# Mutating a minibinder against a DUF4232 domain-containing protein

The target was a DUF4232 domain-containing protein from Pseudonocardiaceae.

Target sequence: MLRTTLGALALAGTALTVTACGAGAQAGQSALGAQSAAGADAARTASADTPRCGTGDLDARFGGVLDDGSGQLRIQLEYTNASDHECILRGAPGVDLVGPDDPVHGPTYSVPRVDDGDPGYLLTAGERGIAELTVLPDRSPEAWRPTELVTIPPGQEDPLHIPWSHDFGVLRQDGATHPGTYVHEFKPF

Starting binder sequence: MLSKEEFVERYYPIYKRMKEEGLANKVFDSDGKELKVNSKEDFEKYYEEFEDSFLYYLKEYEER

Here is the predicted structure of the unmutated complex.
């Protein structure tokens, strides 16, 4: 709604000049209990016009970790929409594991993404999305242990930073064709 | 919204089945601390951790 309409109402007592809100929005009709239901449905369906979630909209943390017996660990990378608006979360995040300088690979392990072709989904205010980080742990005494995870939301350039709270190492497989460490696309929590 | 008791009755059998199938060999909270769950009583002890983060895996298992 245009904020300019309110100034007139204070003096004129306009009878609810019909809301374009609307739900909306529209000519009167929209004030608008039936529109609430329709609006909710529309808000649950992502559209081409809904913006992607920006780095400034999101908080990131680790969720739980599962050892599912495969030899890899499954780690939740959790984004929360900390904004007051909805946005689209589509694709896999960028993930770098950062730690001590490794003599062969250096301090940064850039984790490859898995593309499952998911269409994305609407992340409403306060809701969480999960990108699963599959990790091949290193159990050797010389294991490389990250000190932080750096993550870039899909379609963004600015990162979020999460301190590495886990006490296991990660096998460096930088550039491998079939690595055991990779990050999946976001799914709803 | 489930109460703590309702959550445990709903999800402990699912967790137990995951564990029996070898799909929950070890579980860790969001701080990376292993949750040692060998009984329903242990599961209830860690209710908040299961509801906060591990619930994602319990739901994923159910949808299989």
């Amino acid at each position: 709604m245009l904020r300019t309409t309110l100034g007139a109402l204070a003096l004129a007592g306009t009878a609810l000049t019909v809301t374009a809100c609307g739900a909306g929005a529209q000519a009167g009709q929209s004030a608008l209990g039936a529109q609430s239901a329709a609006g909710a449905d529309a808000a649950r369906t992502a559209s081409a016009d809904t913006p992607r979630c920006g780095t400034g909209d999101l908080d990131a943390r680790f969720g739980g970790v599962l050892d599912d017996g495969s030899g890899q660990l499954r780690i939740q990378l959790e984004y929360t929409n900390a904004s007051d608006h909805e946005c689209i979360l589509r694709g896999a995040p960028g993930v770098d594991l950062v730690g001590p300088d490794d003599p062969v690979h250096g301090p940064t392990y850039s984790v490859p993404r898995v593309d499952d072709g998911d269409p994305g989904y609407l992340l409403t205010a306060g809701e969480r999305g999960i990108a699963e980080l599959t990790v091949l742990p290193d159990r050797s005494p010389e294991a490389w242990r990250p000190t932080e995870l750096v993550t870039i939301p899909p379609g963004q350039e600015d990162p979020l930073h999460i301190p590495w709270s886990h006490d296991f190492g990660v096998l460096r497989q930088d550039g491998a064709t079939h690595p055991g460490t990779y990050v999946h696309e976001f799914k709803p929590f | 919204m489930l109460s703590k008791e309702e959550f445990v009755e709903r999800y402990y059998p699912i967790y137990k089945r995951m564990k029996e199938e070898g799909l929950a060999n070890k579980v860790f909270d969001s701080d990376g601390k292993e949750l040692k769950v060998n009984s329903k009583e242990d599961f209830e002890k860690y209710y908040e951790e299961f509801e906060d983060s591990f619930l994602y895996y319990l739901k994923e298992y159910e949808e299989r």

Every structure and binding outcome here came from computational prediction, not measurement.

## Step 1: F50Q

The F50Q variant, mutated in the binder's second helix, was compared with the starting design, and its predicted binding was worse. F50 had made no steady target contact, and the glutamine only grazed target R61. Elsewhere, binder N25 lost its hold on target D67, while neighbouring residues gained contacts. The phenylalanine may have supported the binder's own fold, and it was kept.

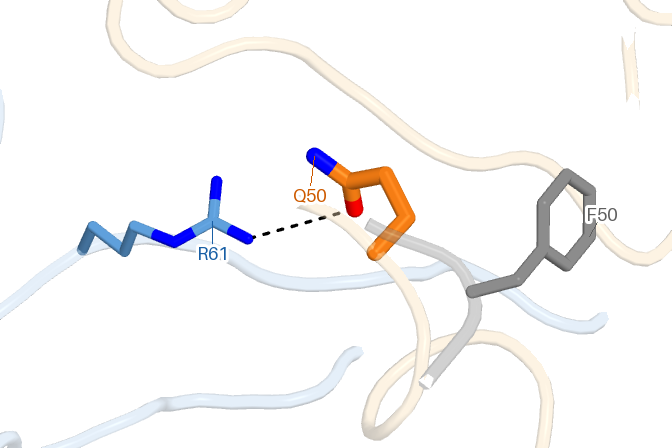
F50Q near target R61, with the old binder laid onto the new pose, the old side chain in gray, the new one in orange and target residues in blue. In every panel, a dashed line is a polar contact in that particular model; the text follows the consensus of the predictions, so the two can differ.

## Step 2: A24V

A24V, in a binder loop, improved predicted binding relative to the starting design. Alanine had only brushed target L66, D67 and D68, whereas valine settled against L66, suggesting that the larger hydrophobic group suited this leucine. Binder S30 also gained a hydrogen bond to target R61, and binder K59 one to the backbone of target F189. A24V was carried forward.

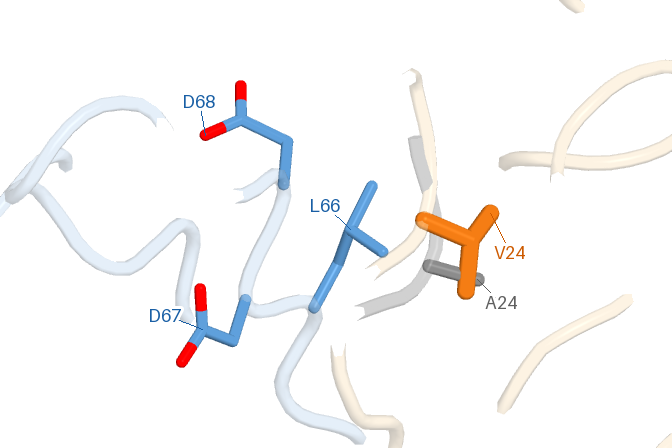
A24V beside target L66, D67 and D68.

## Step 3: V27F

For V27F, in the binder's first strand, the computed verdict was improved binding. Valine had lightly touched target V65 and L66, and phenylalanine touched G64 and V65 just as lightly, so its direct contacts did not explain the gain. Binder Y57 acquired a hydrogen bond to the backbone of target G64, while binder K59 lost its bond to target F189. V27F joined A24V in the best design so far.

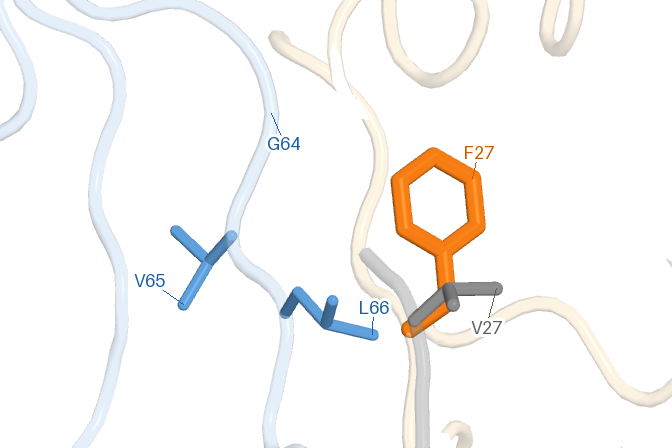
V27F beside target G64, V65 and L66.

## Step 4: D52S

The second-helix variant D52S was compared with the best design so far, and its predicted binding was worse. Aspartate had formed salt bridges with target R61 and R128. Serine kept only the backbone hydrogen bond to R128, and binder S30 lost its bond to R61. Removing a negative charge beside these arginines probably outweighed the closer packing gained by binder F27. D52 stayed.

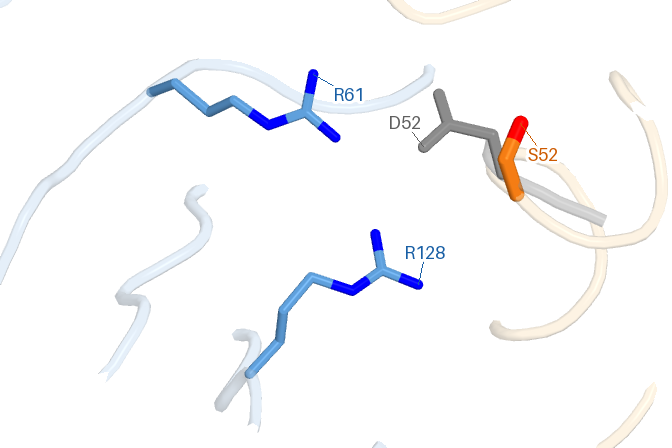
D52S with target R61 and R128.

## Step 5: S53T

S53T, one position along the helix, did essentially nothing to predicted binding. Threonine preserved serine's backbone hydrogen bond to target Q76 and, with its extra methyl group, rested against target G63 and G64. Binder F27 and K59 also gained contacts, yet the additions brought no clear benefit. The mutation was not kept.

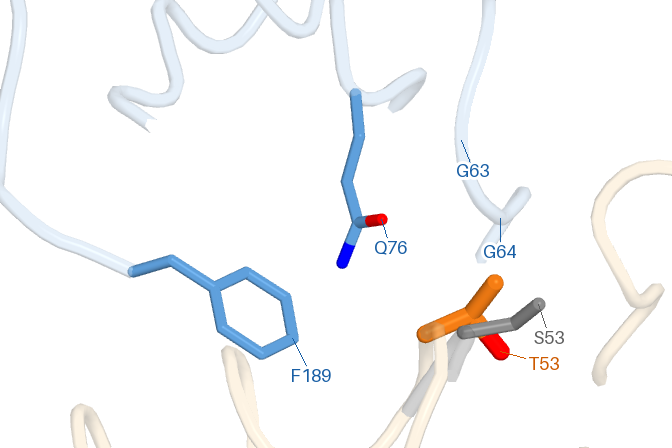
S53T with target G63, G64, Q76 and F189, the old binder laid onto the new pose.

## Step 6: N25K, D52S and F54Y

For N25K in the strand, combined with D52S and F54Y in the second helix, the computed verdict was far worse binding. Previously, binder N25 had hydrogen-bonded to target D67, binder D52 had paired with target R61 and R128, and binder F54 had leaned on target L66. The variant could not be placed reliably, leaving its contacts unknown. D52S had been unfavorable alone and may have contributed, but the larger drop could not be assigned to one mutation. All were discarded.

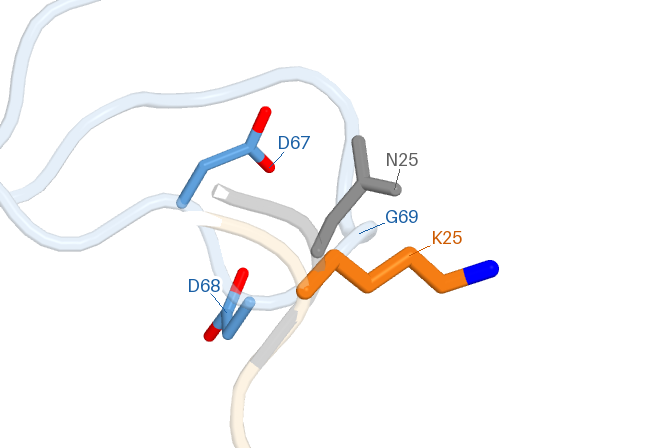
N25K with target D67, D68 and G69.

## Step 7: R64G

The R64G variant, altered at the binder's C-terminus, was predicted to bind about as well as the best design so far. The arginine had sat near the similarly charged target R74, while glycine made no lasting contact. Any repulsion relieved was apparently minor, perhaps because a chain end can move aside. The binder kept R64.

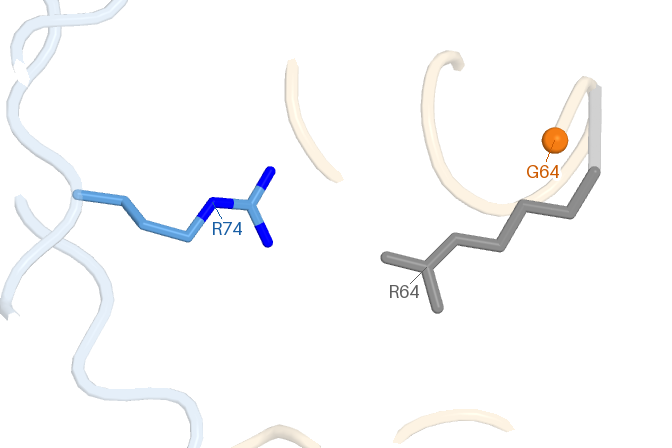
Binder mutation R64G near target R74.

## Step 8: K26R

K26R, in the binder's strand, left predicted binding essentially unchanged. Both residues formed a backbone-to-backbone hydrogen bond with target D67, and arginine added a salt bridge to it. Surface salt bridges often yield little because the charges must give up contact with water, which may have applied here. K26 remained.

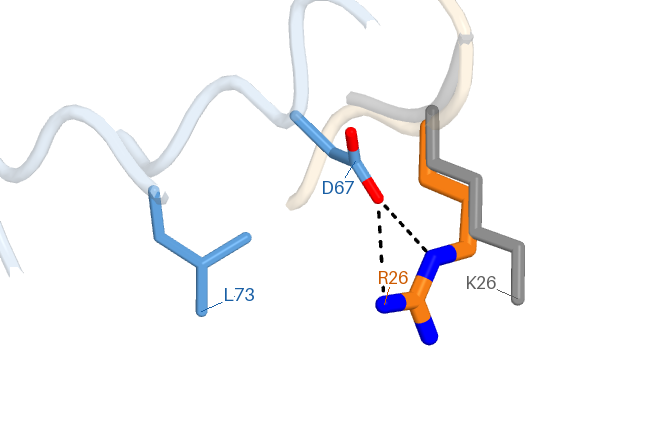
K26R with target D67 and L73.

## Step 9: N25K, Y56H and E63R

For N25K in the strand, together with Y56H and E63R in the second helix, the computed verdict was improved binding. Binder K25 gave up asparagine's side-chain hydrogen bond to target D67, but kept the backbone pairing and packing and also reached target G69. Binder H56 retained tyrosine's packing against target Q76, I130 and F189, and its smaller, polar ring added a hydrogen bond to Q76. Binder position 63 had no steady contact before or after.

Elsewhere, binder F27 settled onto target G64, V65 and L66, while binder F54 loosened from L66 and binder Y57 lost hydrogen bonds to the target backbone. No single mutation could be credited, and all three were carried forward.

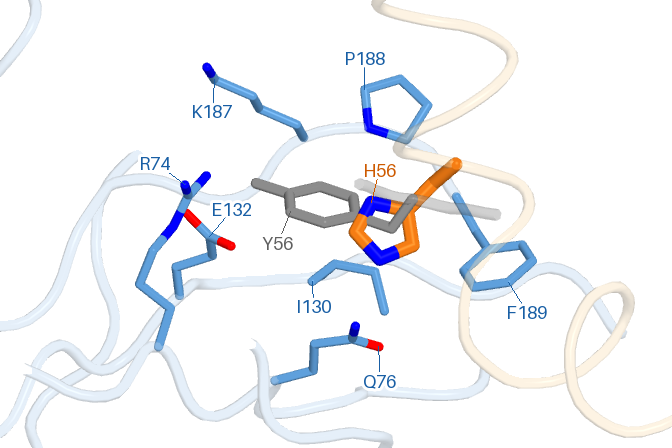
Y56H among target residues including Q76, I130 and F189.

## Step 10: K25S, F28V and S30H

A variant with K25S and F28V in the strand and S30H in the following loop was compared with the best design so far, and its predicted binding was far worse. Binder S25 kept the backbone bond to target D67, but binder V28 lost the one F28 had made with target V65. Binder position 30 moved from target G63 to S165 and H166.

The pose shifted, and binder V24 and F27 lost packing along the target strand. The new contacts apparently could not replace the original strand pairing, though no one mutation could be blamed. The variant was dropped.

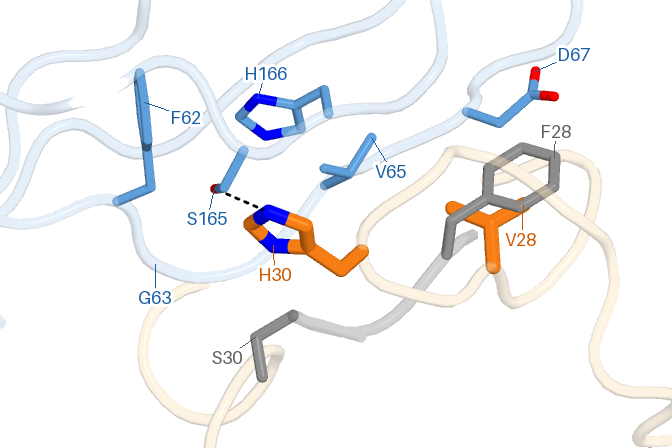
S30H and F28V with target residues including G63, V65, S165 and H166, the old binder laid onto the new pose.

## Step 11: F54R

F54R, in the second helix, sharply reduced predicted binding. F54 had only skimmed target L66, yet the arginine variant had no dependable placement on the target. The ring may have supported hydrophobic packing within the binder, where a charge would be costly. F54 was retained.

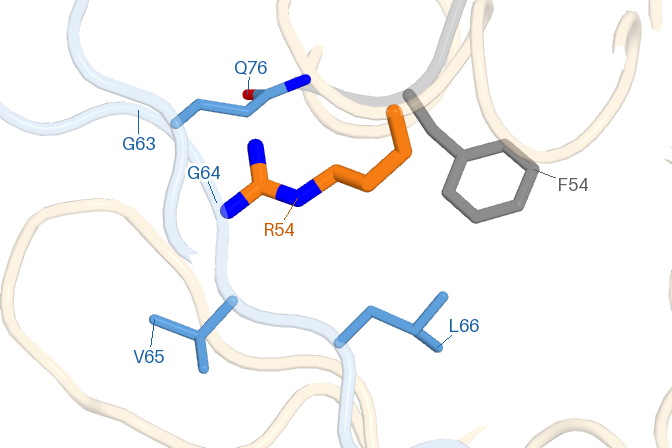
F54R with target G63 through L66 and Q76.

## Step 12: K25E

For K25E, in the strand, the computed verdict was steady binding. Glutamate kept the backbone bond to target D67 and the packing against D67 and G69, and added contact with target D68. Tolerance of a charge reversal beside these aspartates suggested that the backbone mattered more here than the charge. K25 stayed.

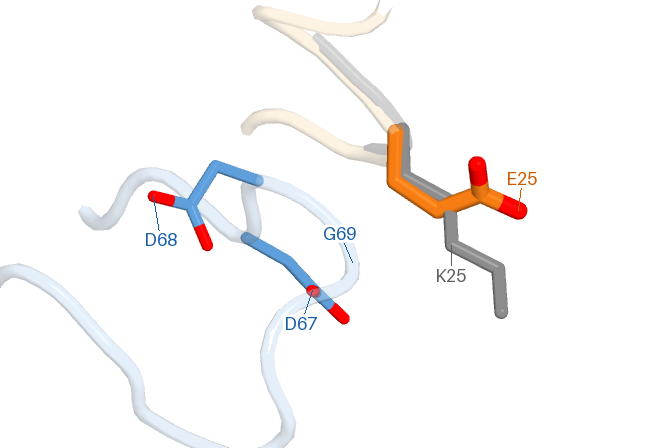
K25E beside target D67, D68 and G69.

## Step 13: D52Q, S53Y and H56Y

The second-helix variant combining D52Q, S53Y and H56Y was judged equivalent to the best design so far in predicted binding. Binder Q52 lost the salt bridge to target R128 but kept the backbone bond, and binder Y53 added packing against target G63 and G64. Binder Y56 gave up histidine's contacts with target Q76 and lay against I130, E132 and F189. Binder E60 switched its salt bridge from target K187 to R74. Gains and losses may have cancelled, and the set was not adopted.

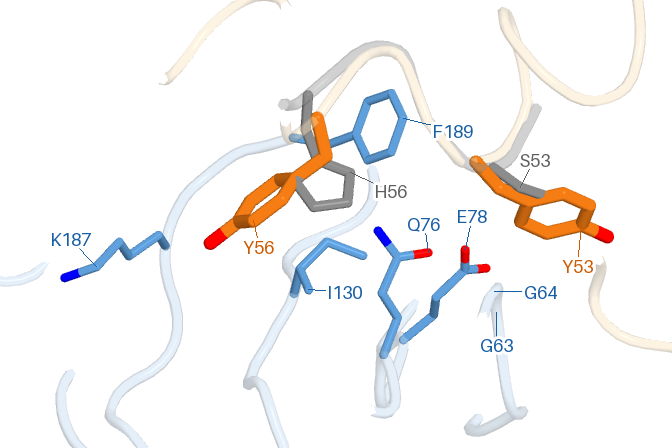
H56Y and S53Y with target residues including G63, G64, Q76, I130 and F189.

## Step 14: S53Y

S53Y alone greatly reduced predicted binding. Tyrosine kept serine's backbone bond to target Q76 and added contact with target G63 and G64, while binder E60 lost its salt bridge to target K187. These changes had also occurred in step 13, so they did not by themselves explain the drop. The accompanying mutations there may have accommodated the bulky ring or offset its cost. S53 was kept.

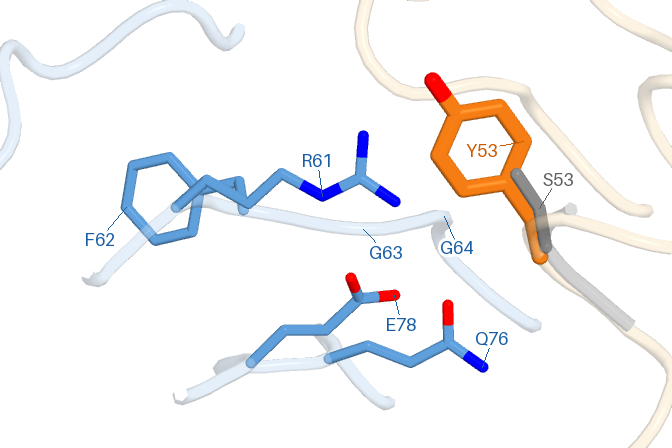
S53Y with target R61 through G64, Q76 and E78.

## Step 15: F27K

For F27K, in the strand, the computed verdict was far worse binding. Phenylalanine had covered target G64, V65 and L66, whereas the lysine variant gave no trustworthy bound arrangement. A charged side chain probably suited this nonpolar stretch less than either valine or phenylalanine had. F27 remained.

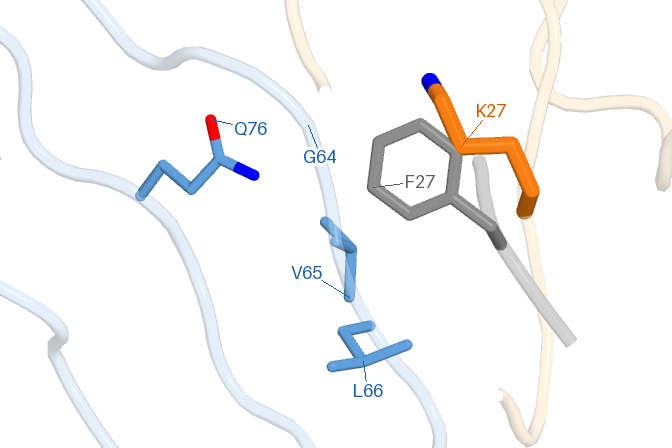
F27K with target G64, V65, L66 and Q76, the variant laid onto the earlier design's pose.

## Step 16: D52F

The second-helix variant D52F was compared with the best design so far, and its predicted binding was far worse. The ring lay against target R61 and R128, but both the salt bridge and the backbone bond to R128 disappeared. Binder L55 and E60 also lost their respective contacts with target F189 and K187, although binder F54 and Y57 gained packing. Serine and glutamine had both preserved the backbone bond, so its loss may have added to the cost of removing the charge. D52F was discarded.

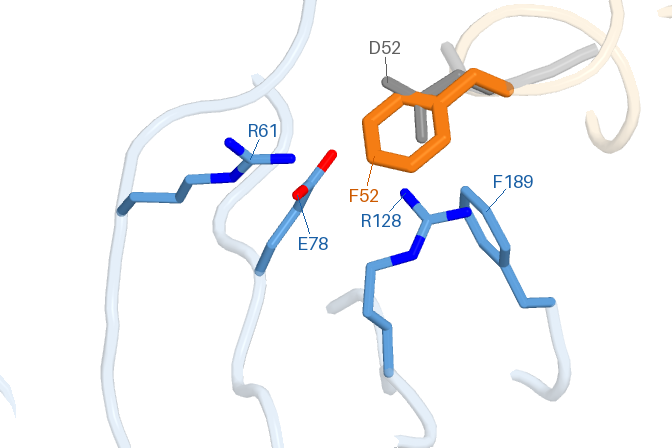
D52F with target R61, E78, R128 and F189, the old binder laid onto the new pose.

## The final design

The best design overall came from step 9 and carried A24V, N25K, V27F, Y56H and E63R. It was predicted to bind far better than the starting design, with a confidently modelled interface.

Final binder sequence: MLSKEEFVERYYPIYKRMKEEGLVKKFFDSDGKELKVNSKEDFEKYYEEFEDSFLHYLKEYERR

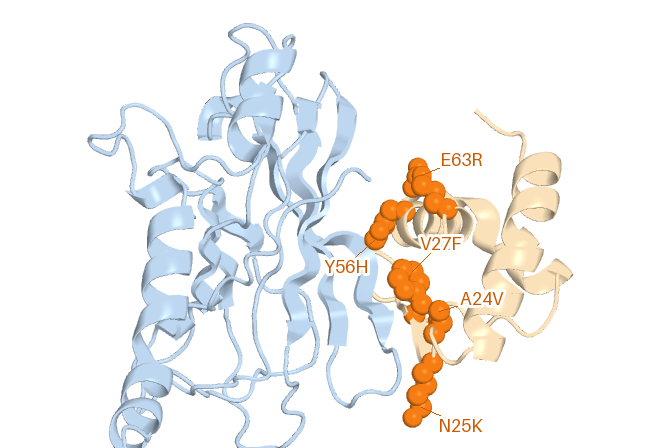
The whole final complex, with the target in pale blue, the binder in pale orange and side chains that differ from the start as orange spheres.

## What this target wanted from a binder

The predictions favored a binder strand paired with the target's backbone, with positions 25 and 26 bonded to target D67 and position 28 to target V65. Side-chain identity mattered little in the single swaps at 25 and 26. Larger hydrophobic residues near target L66 helped, namely valine at binder position 24 and phenylalanine at 27.

On the binder's second helix, they favored aspartate at 52 facing target R128, a small residue such as serine or threonine at 53, and phenylalanine at 54. A ring at 56 covered target I130 and F189, with histidine also bonding to Q76, although its benefit was never isolated. Binder L55, Y57 and E60 completed this face but were not varied.

The changes to avoid, according to the predictions, were a positive charge at binder position 27 or 54, glutamine in place of F50, removal of the D52 charge or a bulky ring at 53 without compensating mutations, and combinations that disrupted the strand pairing.